Student: The target is an HPr kinase/phosphorylase C-terminal domain-containing protein: MLQLHSSLIDFQGQGLMFLGPSGIGKTTQAELWNRYRDALIINGDIVFVQEKEDCFLGWGTPWHGSSPYCENASVPVKALVVLKQAPENSIRELTGFEKVTAVSNSVFYPQWLENGMELCLETLDHLLTRLPVYELRCRPDEEAVKLTEETIFH

The starting binder is a nanobody: QVQLQESGGGLVQPGGSLRLSCAASGFTVSLYGMGWFRQAPGKEREFVAASTLSGSWTNYADSVKGRFTISTDNAKNTVYLQMNSLNSGDTAVYYCAADRNFLGLGPDPEEYDYWGQGTQVTVSS

A model of the two together, with the target as the first chain:
Amino acid sequence: MLQLHSSLIDFQGQGLMFLGPSGIGKTTQAELWNRYRDALIINGDIVFVQEKEDCFLGWGTPWHGSSPYCENASVPVKALVVLKQAPENSIRELTGFEKVTAVSNSVFYPQWLENGMELCLETLDHLLTRLPVYELRCRPDEEAVKLTEETIFH
Amino acid sequence: QVQLQESGGGLVQPGGSLRLSCAASGFTVSLYGMGWFRQAPGKEREFVAASTLSGSWTNYADSVKGRFTISTDNAKNTVYLQMNSLNSGDTAVYYCAADRNFLGLGPDPEEYDYWGQGTQVTVSS
Repeated sequence: MLQLHSSLIDFQGQGLMFLGPSGIGKTTQAELWNRYRDALIINGDIVFVQEKEDCFLGWGTPWHGSSPYCENASVPVKALVVLKQAPENSIRELTGFEKVTAVSNSVFYPQWLENGMELCLETLDHLLTRLPVYELRCRPDEEAVKLTEETIFH
Repeated sequence: QVQLQESGGGLVQPGGSLRLSCAASGFTVSLYGMGWFRQAPGKEREFVAASTLSGSWTNYADSVKGRFTISTDNAKNTVYLQMNSLNSGDTAVYYCAADRNFLGLGPDPEEYDYWGQGTQVTVSS
């Protein structure tokens, strides 16, 4: 699994991940989506991403199928959103080197497992190839949620 | 011991092509960000190209886009720079560099930990 410093929401069965440095508003953005769009918050701080043949599953914990308190702990990831604070809301899709840099800065790189780094980098490459990544420059408000929804979910 | 050794430089006419090679030892190129820089006499080192994630992601200086291609051969632990449509502005010593943080797509030479000795490319009629 790939481990990211990120929040994760489930919106209508599709996962949205919010990335950025500590204090940028990852959890706040997840709470806004919960408040204004009834999205389920899977986790506010750490997300585990599992590569599957046809999708990437986002998990709030690495423990799948554990206690009854872990219901609906995963969701297929639709997109990643890198947060920036700004007085006006805007969103754009990242490509090329910006996409790689923006996501890789949030990855926890495993050096404790034999060949763990190789597997991590392979999974990261596949994720960056198959999933869209957006930069959202925003205020913490409903307009930011609406803009993001319209861009990613139509 | 980490070592990078460039080869393939030489004299070429304008419009010509060269392929530079960077053989790596002491580390695996697929686990590092790999880059090419160049330096003309009396000038600062200039970013040329970089690749990461086994060559899946690349970045190029605007002055070489469409003419130069960075690639890797993991079996040979070697990074290449294919240089086409060369002009006199491409005359420089070319350096291979490695970033152990594997993020080496950036143009800042300060982010690269290991450097080769350089190979001279001269474009003249």

How does it sit?

Tutor: Every structure and every verdict on binding here comes from computation, not measurement. The nanobody lies against a mostly helical surface. In CDR1, Leu31 rests on target Glu118. In CDR2, Leu53 meets target Leu121 and Asp125, Asn59 touches target Phe97, and Ser56 and Trp57 hydrogen-bond to Asp125. Trp57 also lies against target Gly96, Lys99, Val100 and Leu128. In CDR3, Phe102 covers target Tyr109 and Met117, Leu103 meets target Ser104, and Leu105 sits on target Phe97 and Val100.

Student: Does p.Ser30Thr + p.Ser56Val + p.Leu105Phe hurt predicted binding?

Tutor: Yes, badly, leaving no reliable pose. Valine cannot make Ser56's hydrogen bond to target Asp125, and phenylalanine may crowd target Phe97 and Val100, but the edits' effects cannot be separated.

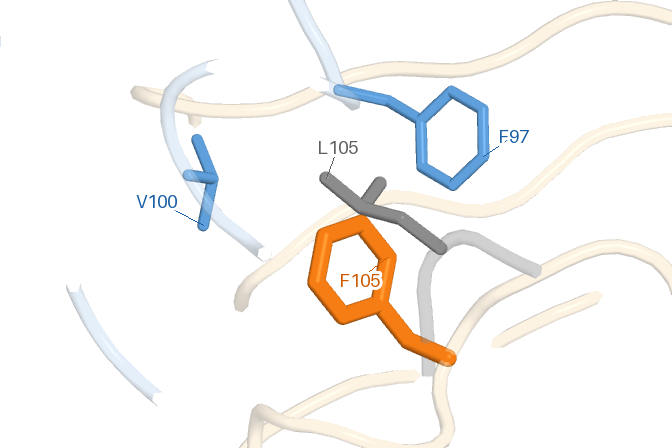
Edit p.Leu105Phe is overlaid on the earlier pose near target Phe97 and Val100, with the old side chain gray, the new one orange and target residues blue. Only one of the repeated predictions is pictured each time, with dashes for its possible hydrogen bonds; a bond that most other predictions lack is treated as absent in the text.

Student: Does the p.Phe102Pro candidate retain less predicted affinity than the running best?

Tutor: No, it holds more and becomes the running best. Proline keeps the contacts with target Tyr109 and Met117 and adds Leu121. Its compact ring may fit this hydrophobic patch better while stiffening the loop.

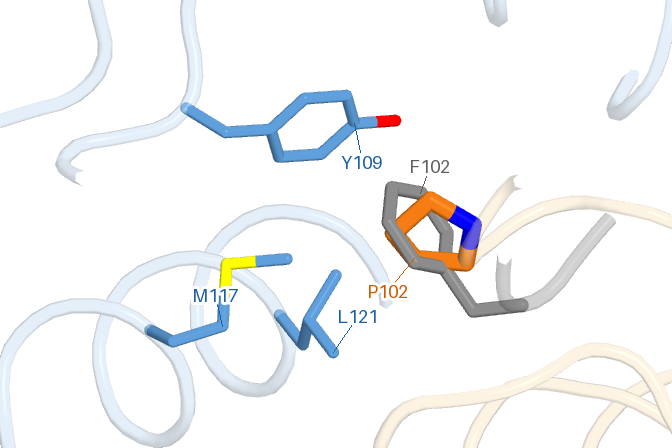
Edit p.Phe102Pro appears with target Tyr109, Met117 and Leu121.

Student: True or false: p.Leu103Arg strengthens predicted binding.

Tutor: False; modelled binding gets far weaker, with no dependable placement. In the running best, Leu103 nestles against target Val100, Ser104 and Leu124. That largely nonpolar spot probably accommodates a long, charged side chain poorly.

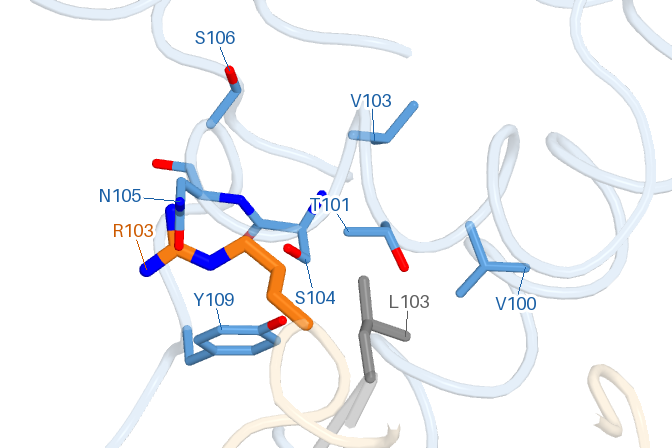
Edit p.Leu103Arg is overlaid on the earlier pose near target Val100, Ser104 and Tyr109.

Student: Is p.Asn59Met + p.Asn101Gln + p.Pro102Asp expected to hurt binding?

Tutor: Yes, severely, and the pose is uncertain. Aspartate would bring charge to where proline meets target Tyr109, Met117 and Leu121. That is a plausible cost, though either asparagine replacement could contribute.

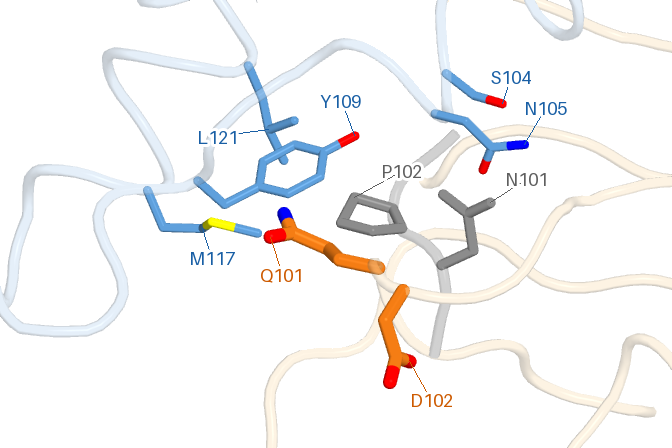
Edits p.Pro102Asp + p.Asn101Gln are overlaid on the earlier pose near target Asn105, Tyr109 and Met117.

Student: Does p.Asn101Val leave less modelled affinity than the running best has?

Tutor: Yes, far less, with no trustworthy pose. Binder Asn101 only grazes target Ser104, Asn105 and Tyr109, so contacts hardly explain the loss. Branched valine may disturb the loop's shape.

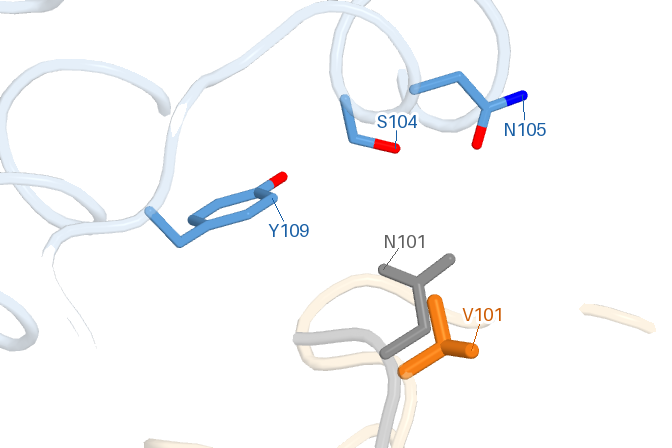
Edit p.Asn101Val is shown beside target Ser104, Asn105 and Tyr109.

Student: True or false: p.Arg100Lys + p.Pro102Phe + p.Gly106Leu improves computed binding.

Tutor: False; it falls sharply, and no clear pose emerges. Binder Arg100 has no steady target contact, and Gly106 only brushes target Phe97. Restoring Phe102 undoes an earlier gain, while losing glycine may strain CDR3.

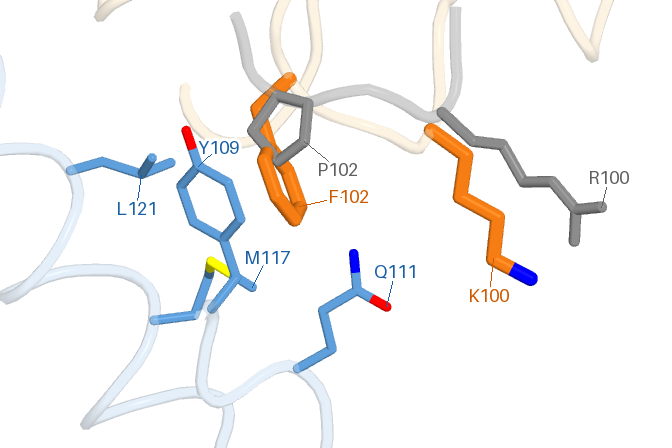
Edits p.Pro102Phe + p.Arg100Lys appear with target Tyr109, Gln111, Met117 and Leu121.

Student: Does p.Leu53Ile + p.Trp57Tyr + p.Asn59Met harm predicted binding?

Tutor: Yes, greatly, leaving the placement unresolved. Binder Trp57 spans target Gly96, Val100 and Leu128 while hydrogen-bonding to Asp125. The smaller tyrosine may not manage both jobs, although this candidate does not isolate it.

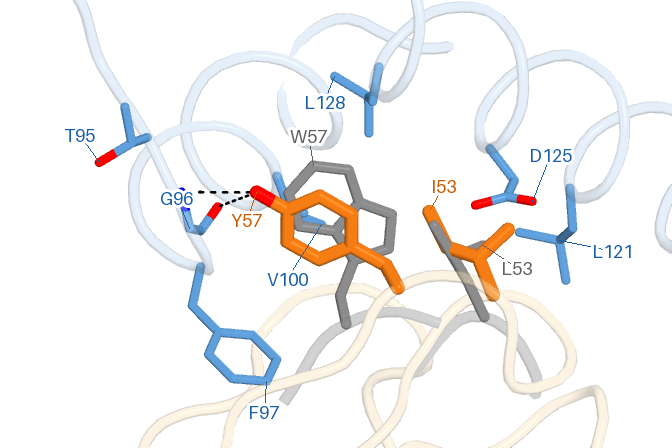
Edits p.Trp57Tyr + p.Leu53Ile are drawn with target Gly96, Val100, Asp125 and Leu128.

Student: Is p.Pro107Tyr predicted to retain less affinity than the running best?

Tutor: Yes, much less, without a reliable pose. Binder Pro107 rests against target Phe97. Proline pairs well with aromatic rings and restricts the backbone, and tyrosine may sacrifice both that fit and that restraint.

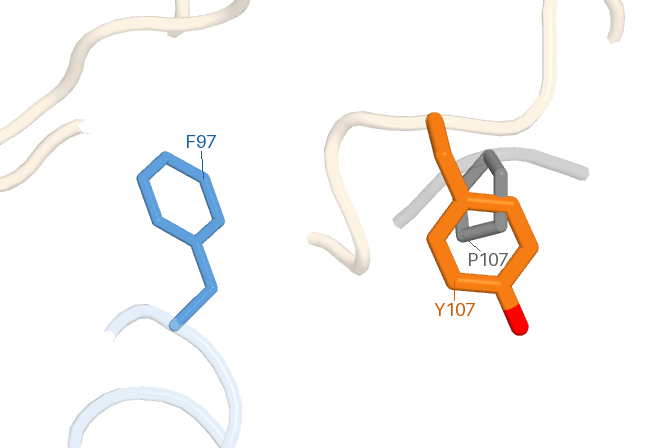
Edit p.Pro107Tyr is shown beside target Phe97.

Student: True or false: p.Leu53Trp + p.Pro102Gly + p.Leu105Gln strengthens modelled binding.

Tutor: False; it weakens greatly, and the binder cannot be placed with confidence. Tryptophan may crowd target Leu121 and Asp125, glycine removes proline's packing ring, and glutamine puts a polar group where leucine meets target Phe97 and Val100. Any of these could matter.

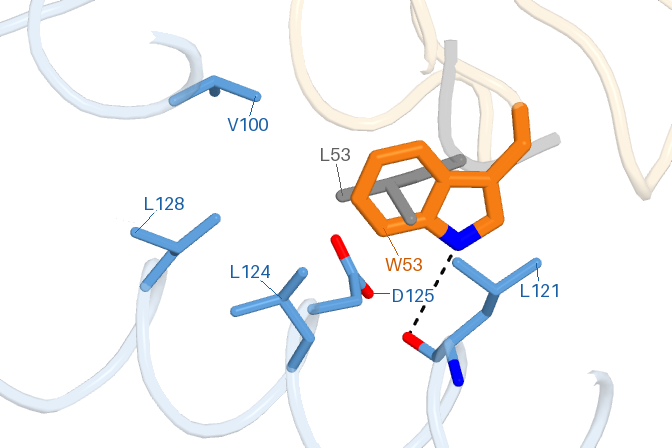
Edit p.Leu53Trp appears with target Leu121, Leu124 and Asp125.

Student: Does p.Leu31Ser + p.Leu103Ser + p.Gly106Met hurt computed binding?

Tutor: Yes, heavily, with no convincing pose. Binder Leu31 lies against target Met117 and Glu118, and Leu103 against target Val100, Ser104 and Leu124. Small, polar serines probably leave those surfaces poorly covered, and methionine may also alter the loop.

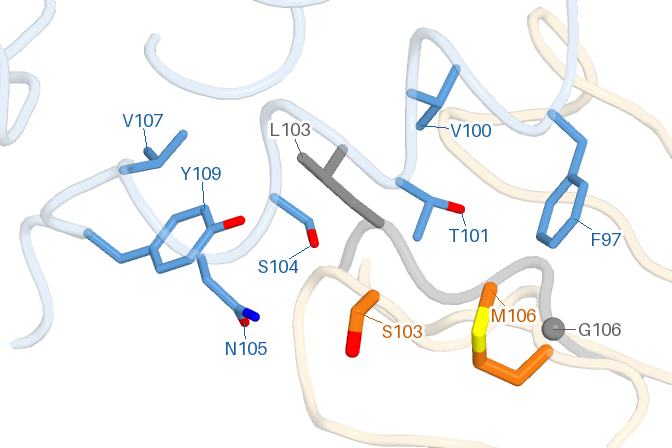
Edits p.Leu103Ser + p.Gly106Met are overlaid on the earlier pose near target Phe97, Val100 and Ser104.

Student: Does p.Asn59Asp + p.Leu103Trp + p.Gly106Ala retain less predicted affinity than the running best?

Tutor: Yes, far less, and its placement is uncertain. Tryptophan is hydrophobic but may be too large for Leu103's site. The other edits add a charge and a methyl group near target Phe97, so the cause stays open.

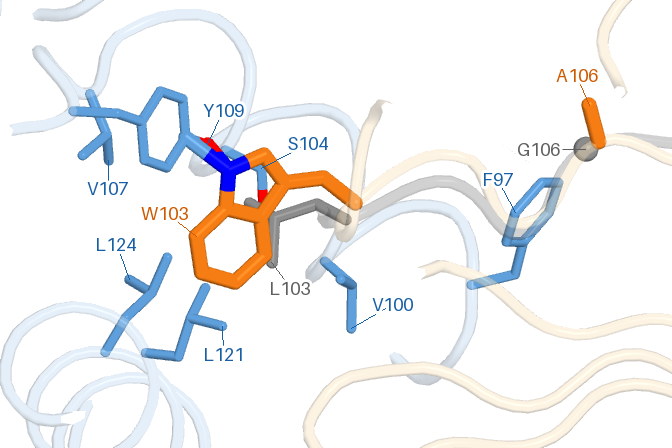
Edits p.Leu103Trp + p.Gly106Ala are drawn with target Phe97, Val100, Ser104 and Leu124.

Student: True or false: p.Leu31Gln + p.Ser56Arg + p.Asp99Ser strengthens predicted binding.

Tutor: True, predicted binding improves, and all three edits join Pro102 in the running best. Where Ser56 offers a hydrogen bond, Arg56 lies against target Asp125, forms a salt bridge with it and hydrogen-bonds to target Thr129. Gln31 keeps target Met117 and trades Glu118 for Leu121, while binder position 99 has no steady contact before or after. The charge pairing is an appealing explanation, but it is not tested alone.

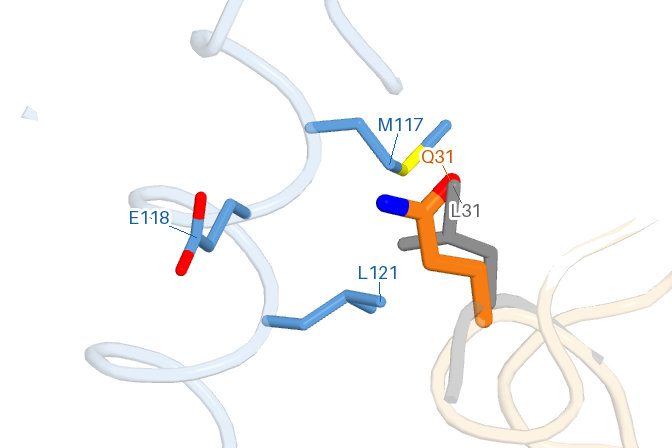
Edit p.Leu31Gln appears with target Met117, Glu118 and Leu121.

Student: Is p.Ser30Arg + p.Pro102Glu + p.Leu105Tyr expected to hurt binding?

Tutor: Yes, severely, and no dependable pose remains. Glutamate, like aspartate earlier, would put charge where proline touches target Tyr109 and Leu121. Tyrosine, like phenylalanine, may be too bulky against target Phe97 and Val100.

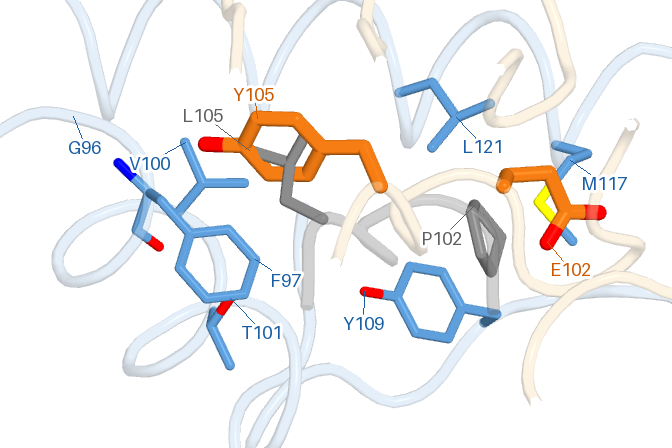
Edits p.Leu105Tyr + p.Pro102Glu are shown with target Phe97, Val100, Tyr109 and Leu121.

Student: Does p.Ser30Arg + p.Leu53Ile + p.Ser54Arg retain less modelled affinity than the running best?

Tutor: No, about the same, so the running best stands. Replacing serines that make little contact, Arg30 forms a salt bridge with target Glu118, and Arg54 pairs with target Glu118 and Asp125 while touching Leu121 and Glu122. Ile53 keeps target Asp125 and exchanges Leu121 for Val100 and Leu124. Other contacts appear too, but binder Gln31, Leu103 and Leu105 lose target Leu121, Val100 and Phe97, respectively. The gains and losses may cancel.

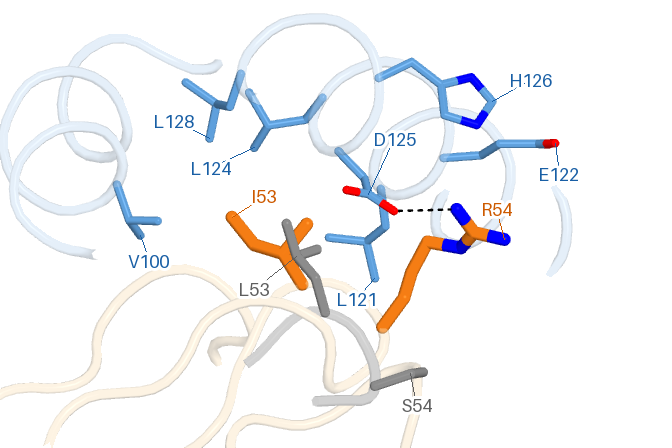
Edits p.Leu53Ile + p.Ser54Arg appear with target Val100, Leu121, Glu122 and Asp125.

Student: True or false: p.Ser30Asp + p.Thr58Tyr + p.Leu103Tyr improves computed binding.

Tutor: False; it gets far weaker, with the pose unresolved. Binder Ser30 and Thr58 only skim the target, whereas Leu103 sits against target Val100 and Ser104. An aromatic ring may fit poorly there, and Asp30 may repel target Glu118.

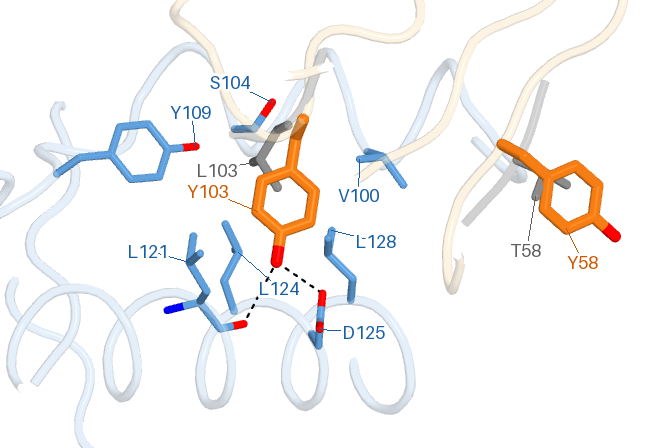
Edits p.Leu103Tyr + p.Thr58Tyr are drawn with target Val100, Ser104 and Leu124.

Student: Does p.Ser30Arg + p.Thr52Val + p.Leu53Ile hurt predicted binding?

Tutor: No, it helps greatly in the prediction, and this becomes the running best. Ser30's faint contact with target Leu121 gives way to Arg30 lying against target Glu118 in a salt bridge. Val52, like threonine, only brushes target Val100. Ile53 keeps target Asp125, both it and Gln31 lose target Leu121, and Leu103 regains target Leu124. Arg30 and Ile53 bring no net gain alongside Arg54, so adding Val52, keeping Ser54, or both may be decisive. The contacts do not fully explain so large a gain.

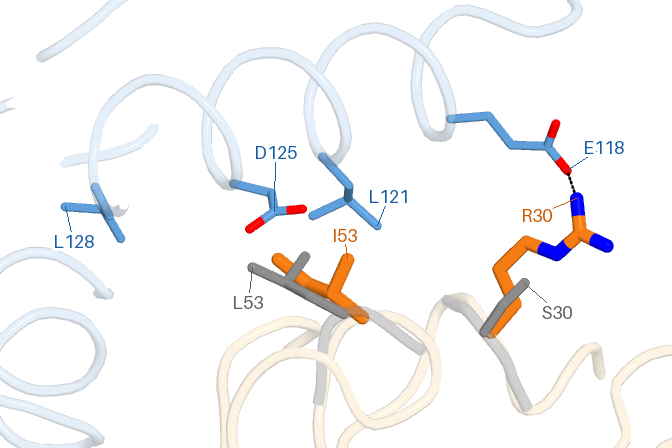
Edits p.Leu53Ile + p.Ser30Arg appear with target Glu118, Leu121, Asp125 and Leu128.

Student: Which design is best overall?

Tutor: The one carrying p.Ser30Arg + p.Leu31Gln + p.Thr52Val + p.Leu53Ile + p.Ser56Arg + p.Asp99Ser + p.Phe102Pro. Its interface is confidently modelled, and its predicted binding is far better than the starting design's. Its sequence is: QVQLQESGGGLVQPGGSLRLSCAASGFTVRQYGMGWFRQAPGKEREFVAASVISGRWTNYADSVKGRFTISTDNAKNTVYLQMNSLNSGDTAVYYCAASRNPLGLGPDPEEYDYWGQGTQVTVSS

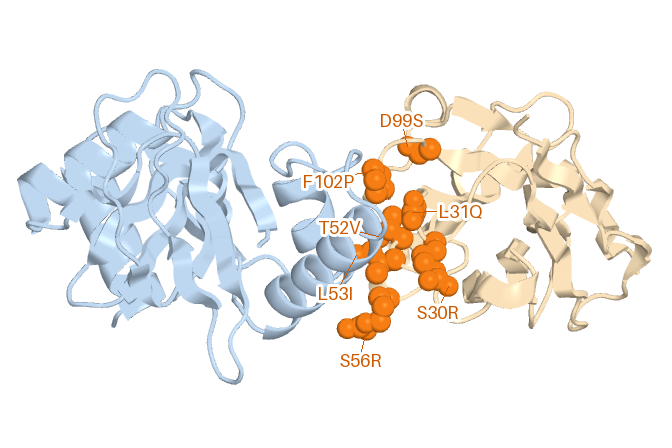
The whole final complex shows the target in pale blue and the binder in pale orange, with side chains that differ from the start as orange spheres.

Student: What does this target want from a binder?

Tutor: The predictions favor closely fitted hydrophobic packing flanked by positive charge. Binder Trp57 covers target Val100 and Leu128 while hydrogen-bonding to Asp125. Compact Pro102 suits target Tyr109, Met117 and Leu121, and leucines at binder positions 103 and 105 cover target Phe97, Val100, Ser104 and Leu124. Arginines at binder positions 30 and 56 pair with target Glu118 and Asp125, although each arrives with other edits and extra salt bridges do not guarantee a gain.

The predictions also favor keeping binder Asn101 and Pro107, and disfavor arginine at 103. Less certainly, because the evidence comes from combined edits, they argue against acids at 102, polar or aromatic replacements at 103 and 105, and replacing Trp57 or Gly106.